Biochemist: The target is the chemotaxis protein CheW from Bacillota: MLADEVQLVTFKVDNEEYGVDIMQVQEIIRVGNIVRVPGAPPFVEGIMDLRGKVLPVVDLRRRFHLESREHDATSRIVVINLADMTLGLIVDSITEVLRLPNSAIEPPPRIVAGIDARFLKGIGRVDKRLLILLDLDRIFSEEEIAGIGRMAEAAVQEA

The starting binder is: NEEEEIKEKELIIQLSIRLLKNENITEELKKEFREIVEYYTSKPDLTKEDMFEMLDDLREFLKKAETEGGFDSKEAFQMIDEFEDFLKSQ

Co-folded model of the target and the binder:
């Protein structure tokens, strides 16, 4: 019998609430000094220093083709681990950690909040809230990951 | 107030990430941590006194996790201390 639930870190981007698997989250940090990198993919805000290591930072508003806005005091960076790299996702605010039974997860519509269903694990229902569950392994293509990696490698060489 | 709520949520999330993902922490200890968090976050009107009580419970838990699981709790205690200082300044 597989596990009956998933544990999620939840956060807001624009008017929607999202969730990601806690097992892929390394930590939450505040938005610091982000240095723009020329030639980076459009959804990459830039790089930050994380305890002496270069952290590429992605703006989820840009990734999902939402209108950009200036970061504020509630903005946070969700530091995630992917197979080949660590990167930060800028979000509008952090909400909570919650446990969601698999029975509360539905297949996503083809498009929800402007996001293609192929980037989603599903839609979670908690009380009267809907959570858009991101599939972190699918929201960046191999080409996009490689581009972020080249950017980060170049930044280290100039240090 | 709203700033207190945001900081409280952030503290709980940060501790959850560090504890619930740790392989050296037993499932019994993880369950104990979840019960502490659930008790306080299920309250409809979490008072400042409730928050101080939660921090005391979390500190006691962290000492247990350190002793029984070898959890490196220094950063976690620092986070709790910083939030407590914030609450006292309000």

Structural biologist: All structures and binding effects discussed here are computed, not measured.

Biochemist: What happens to the binder with histidine in place of Glu10 and proline in place of Ile17?

Structural biologist: Predicted affinity is far lower. In the starting binder's first helix, Glu10 forms salt bridges with the target's Arg30 and Arg76, while Ile17 rests against CheW's Ile22, Val25, Glu27 and Ile28. The variant cannot be placed reliably, so its contacts are unknown. Proline may disrupt the helix, and histidine removes a negative charge.

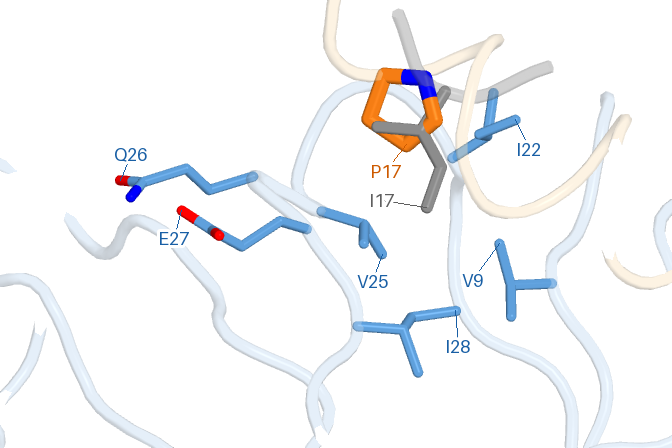
Proline in place of Ile17 near the target's Ile22, Val25 and Ile28, with the old side chain gray, the new one orange and target residues blue. Only one of the repeated predictions is pictured each time, with dashes for its possible hydrogen bonds; the description keeps to bonds found in a majority of the models.

Biochemist: And serine in place of Glu10, with arginine in place of Lys21?

Structural biologist: Computed binding goes down sharply. Serine loses both salt bridges. Further along the helix, Lys21 hydrogen-bonds to the backbone of the target's Met23 and Val25, whereas arginine keeps only the Val25 bond. The binder's Leu20 gains packing against CheW's Ile22, apparently too little to compensate.

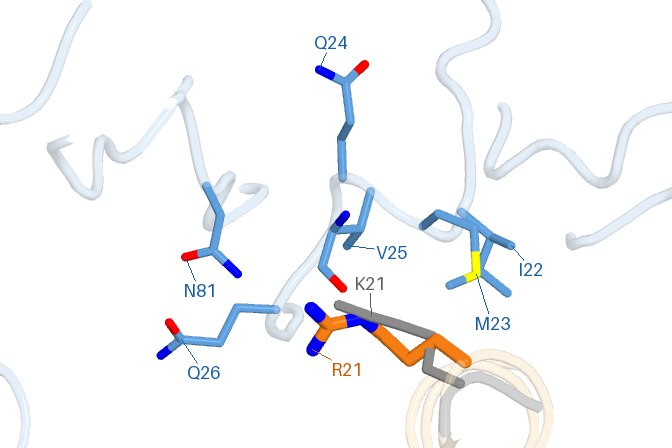
Arginine in place of Lys21, beside the target's Ile22, Met23 and Val25.

Biochemist: How about alanine in place of Glu10 and methionine in place of Leu20?

Structural biologist: That pair is expected to hurt. Methionine settles against the target's Gln7 and Ile22, which leucine only grazes. But alanine merely brushes CheW's Ile94, and the binder's Arg34 loses its hydrogen bond to Gln7. Giving up the Glu10 salt bridges plausibly outweighs the added packing.

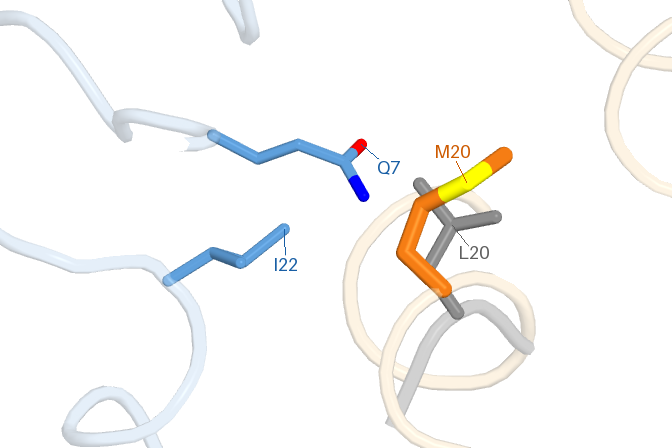
Methionine in place of Leu20, with the target's Gln7 and Ile22.

Biochemist: What about tyrosine in place of Ile13 and methionine in place of Ile17?

Structural biologist: The variant is predicted to bind much more weakly. In the incumbent, still the starting design, Ile13 sits mid-helix against the target's Ile28, Ile94, Glu96 and Val97, one turn from Ile17. No dependable arrangement emerges for the variant, though a bulky ring and a longer chain may fit this surface poorly.

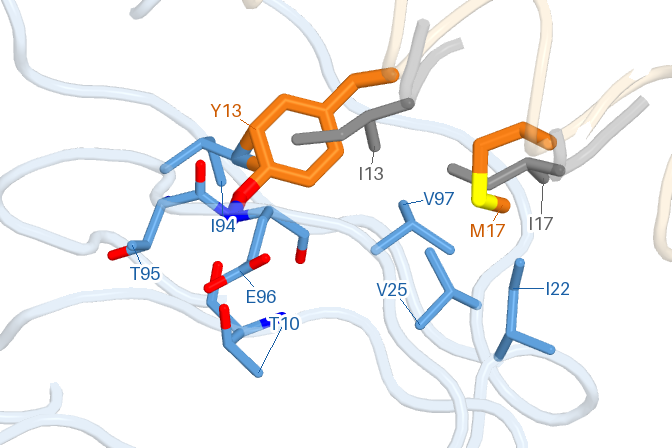
Tyrosine in place of Ile13 and methionine in place of Ile17, near the target's Ile22, Ile94 and Val97.

Biochemist: And glutamate in place of Ile13, with threonine in place of Ile17?

Structural biologist: This is computed to be strongly unfavorable. Again the binder's placement is uncertain. Both isoleucines cover largely hydrophobic target side chains, where a charge and a smaller polar group would probably be poor substitutes.

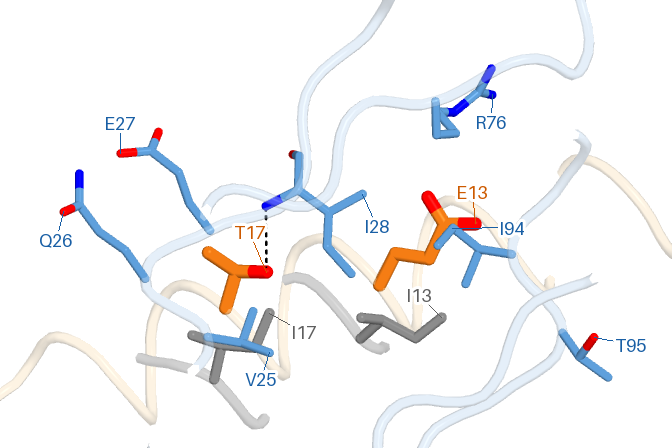
Glutamate in place of Ile13 and threonine in place of Ile17, near the target's Val25, Ile28 and Ile94.

Biochemist: What comes of glutamate in place of Lys7 and valine in place of Glu10?

Structural biologist: Predicted affinity is higher, and this variant becomes the incumbent. Lys7 holds a positive charge near the target's Arg30; glutamate there forms salt bridges with both Arg30 and Arg76. Val10 gives up those bridges and only skims Arg76. Moving the acid one helical turn seems to preserve the pairing while removing a repulsion.

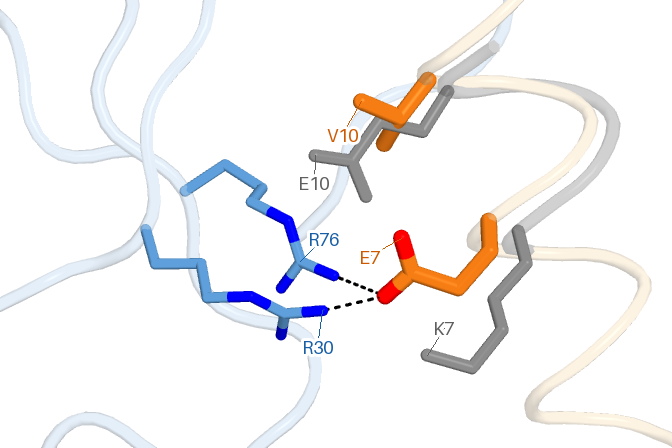
Glutamate in place of Lys7 and valine in place of Glu10, with the target's Arg30 and Arg76.

Biochemist: From there, what about alanine in place of Arg18 and phenylalanine in place of Glu38?

Structural biologist: Computed binding is about the same, so neither is kept. Alanine drops Arg18's faint contact with the target's Gln26 and Glu27. Position 38, in the second helix, has no lasting contact either way. Elsewhere, gains and losses may roughly cancel.

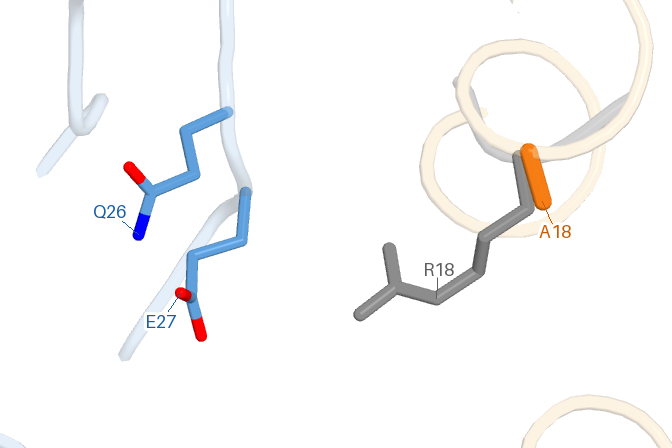
Alanine in place of Arg18, near the target's Gln26 and Glu27.

Biochemist: How do leucine in place of Ile17 and methionine in place of Lys21 fare?

Structural biologist: They are expected to hurt badly. Leucine still meets the target's Ile22, Val25 and Glu27 but loses Gln26. Methionine keeps lysine's packing against CheW's Ile22 and Met23, yet cannot donate its hydrogen bonds to the backbone. That is a likely cost, although leucine's different branching may contribute.

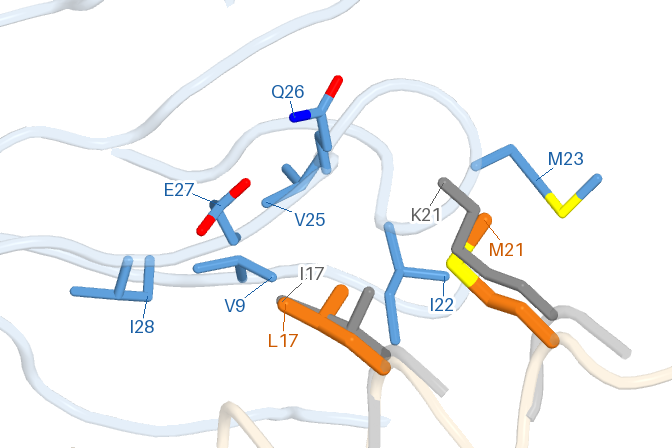
Leucine in place of Ile17 and methionine in place of Lys21, beside the target's Ile22, Met23 and Val25.

Biochemist: And tyrosine in place of Gln14, with tryptophan in place of Lys21?

Structural biologist: Predicted affinity is much lower. Gln14 lies against the target's Ile28 and hydrogen-bonds to its backbone. The variant sits differently: Tyr14 just reaches CheW's Val97, and Trp21 leaves the Met23 region for the target's Ile28, Ile29, Arg30 and Arg76. Both positions lose backbone bonds that may help align the helix.

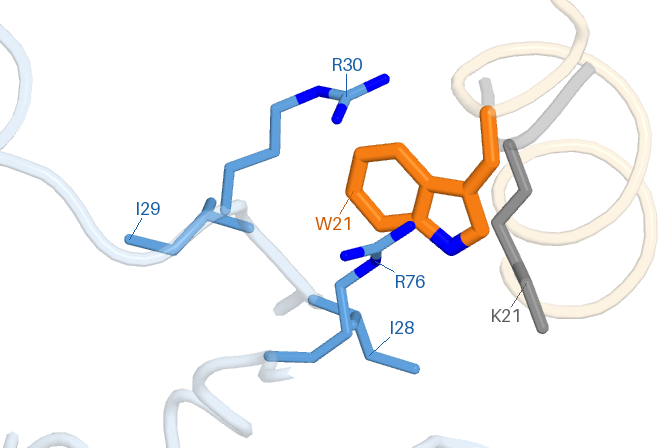
Tryptophan in place of Lys21 by the target's Ile28, Ile29, Arg30 and Arg76, with the old binder overlaid on the new pose.

Biochemist: What about arginine in place of Lys9 and lysine in place of the binder's Glu27?

Structural biologist: Predicted affinity is essentially unchanged, and the incumbent stays. Lys9 lightly touches the target's Ile94 and Thr95; arginine bonds to the Ile94 backbone and leans on Thr95. Binder position 27 stays off the interface. The contacts don't explain why the extra bond brings no gain.

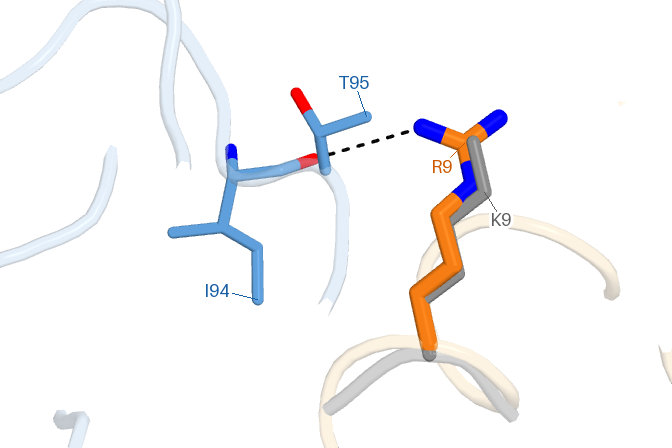
Arginine in place of Lys9, with the target's Ile94 and Thr95.

Biochemist: What follows from asparagine in place of Ile6 and methionine in place of Ile17?

Structural biologist: Computed binding goes down steeply. Position 6 remains in marginal contact with the target's Thr74 and Arg76, now grazing Ile94 too. Methionine keeps isoleucine's neighbors, but the binder's Lys21 loses its bond to CheW's Met23 backbone. A flexible chain might seat the helix less well, though these contacts hardly explain so large a drop.

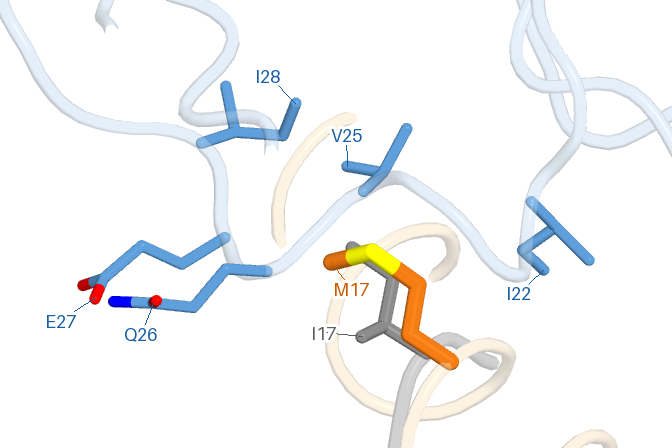
Methionine in place of Ile17, beside the target's Ile22, Val25, Gln26 and Glu27.

Biochemist: And asparagine in place of both Gln14 and Ser16?

Structural biologist: This variant is predicted to bind more tightly and takes over as incumbent. The shorter Asn14 keeps the packing and backbone bond with the target's Ile28 and adds its Glu27. Asn16, like serine, lies against CheW's Val97. The binder's Glu2 and Ile6 now pack against the target's Thr74, and binder Glu3 pairs with Arg30, although Ile17 loses the target's Glu27 and Arg34 its bond to Gln7. The helix's beginning may sit closer, but neither change can be credited alone.

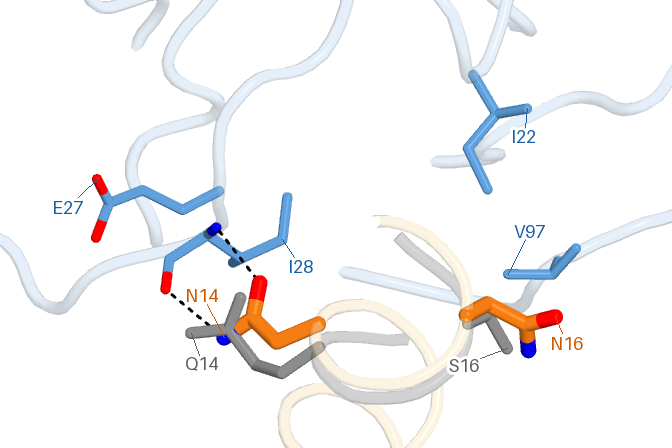
Asparagine in place of Gln14 and Ser16, near the target's Glu27, Ile28 and Val97.

Biochemist: How about lysine in place of the binder's Glu27 and arginine in place of Lys31?

Structural biologist: The pair is computed to be roughly neutral and is not carried forward. Neither second-helix position engages the target consistently, before or after, which probably explains the indifference.

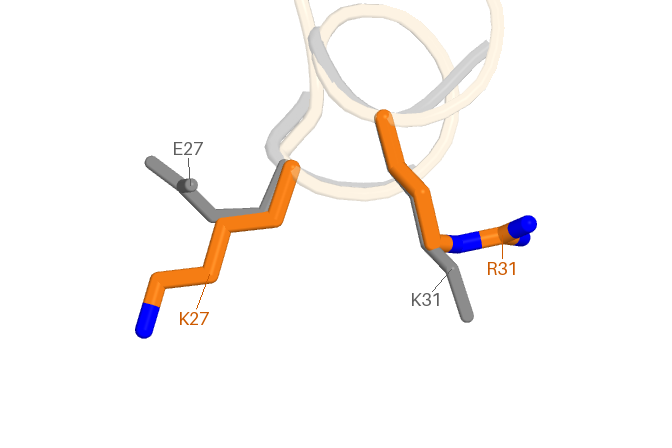
Lysine in place of the binder's Glu27 and arginine in place of Lys31, with no target residue near enough to draw.

Biochemist: What about arginine in place of Glu2 and leucine in place of Ile17?

Structural biologist: Predicted affinity is lower. Arginine still contacts the target's Thr74, while leucine keeps CheW's Ile22 and Val25 but trades Gln26 for Glu27. The binder's Glu3 loses its bridge to Arg30, and Ile6 its packing against Arg76. Added positive charge near those target arginines, or the altered shape at 17, could be responsible.

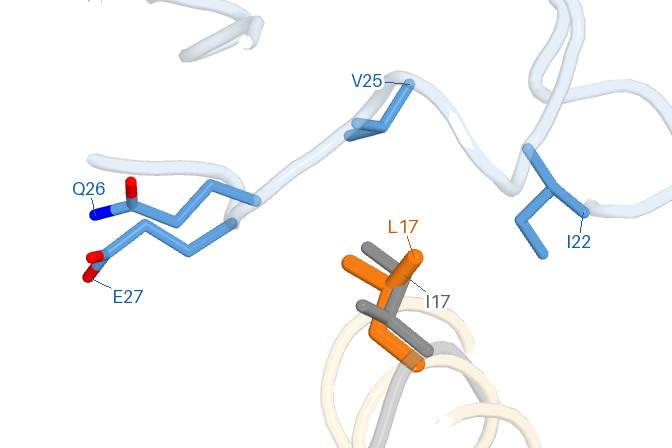
Leucine in place of Ile17, with the target's Ile22, Val25, Gln26 and Glu27.

Biochemist: And lysine in place of Ile13, with glycine in place of Arg34?

Structural biologist: That variant is predicted to bind far more weakly. Lysine retains the target's Ile28 and Ile94 but loses Val9, Glu96 and Val97. Glycine removes both packing and a like-charge encounter with CheW's Arg99, and the binder's Glu2 and Ile6 lose their packing too, despite gains at Ile17 and Lys21. A charge on the hydrophobic patch is probably costly, and glycine may loosen the second helix.

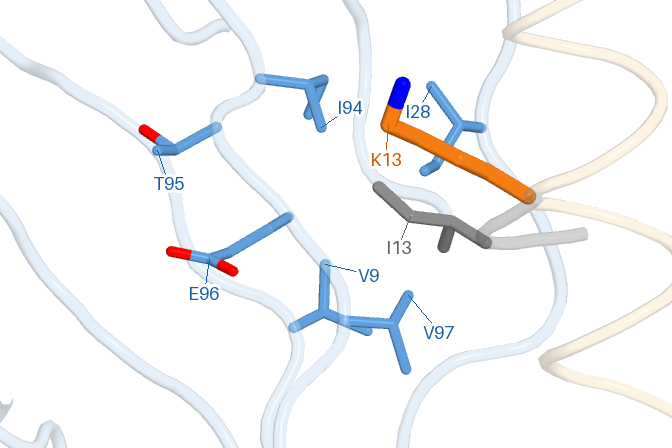
Lysine in place of Ile13, near the target's Val9, Ile28, Ile94 and Val97.

Biochemist: Which design comes out best overall?

Structural biologist: The one carrying Glu7, Val10, Asn14 and Asn16. Its interface is confidently modelled, and its predicted affinity is far higher than the starting design's: NEEEEIEEKVLIINLNIRLLKNENITEELKKEFREIVEYYTSKPDLTKEDMFEMLDDLREFLKKAETEGGFDSKEAFQMIDEFEDFLKSQ

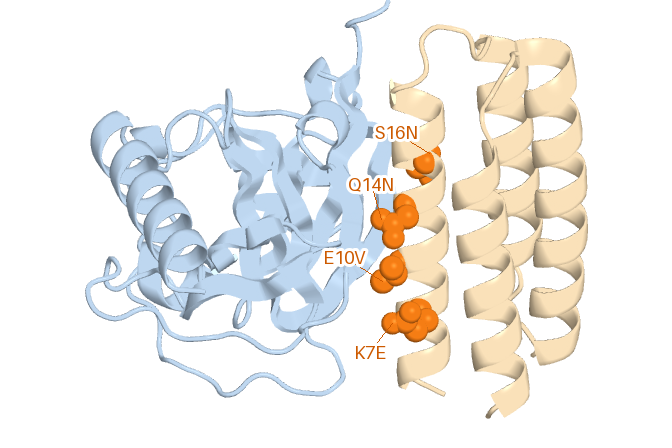
The whole final complex, with the target pale blue, the binder pale orange and side chains that differ from the start as orange spheres.

Biochemist: So what does this target want from a binder?

Structural biologist: The predictions favor a helix with an acidic beginning, a hydrophobic middle and hydrogen-bond donors facing the target's backbone. Glu7 pairs with CheW's Arg30 and Arg76, supported by Glu3, and with that acid present, position 10 can be valine. Ile13 covers the target's Val9, Ile28, Ile94 and Val97, and Ile17 its Ile22 and Val25. An amide at 14 bonds to CheW's Ile28 backbone, with asparagine favored alongside Asn16, while Lys21 reaches the backbone of its Met23 and Val25.

The predictions argue against leaving the target's Arg30 and Arg76 without an acidic partner, or replacing Ile13, Ile17 or Lys21, even conservatively at 17 and 21. Those changes always come paired with another, so their individual costs are inferred. Binder positions 18, 27, 31 and 38 appear tolerant of the changes tried, but show no predicted gain.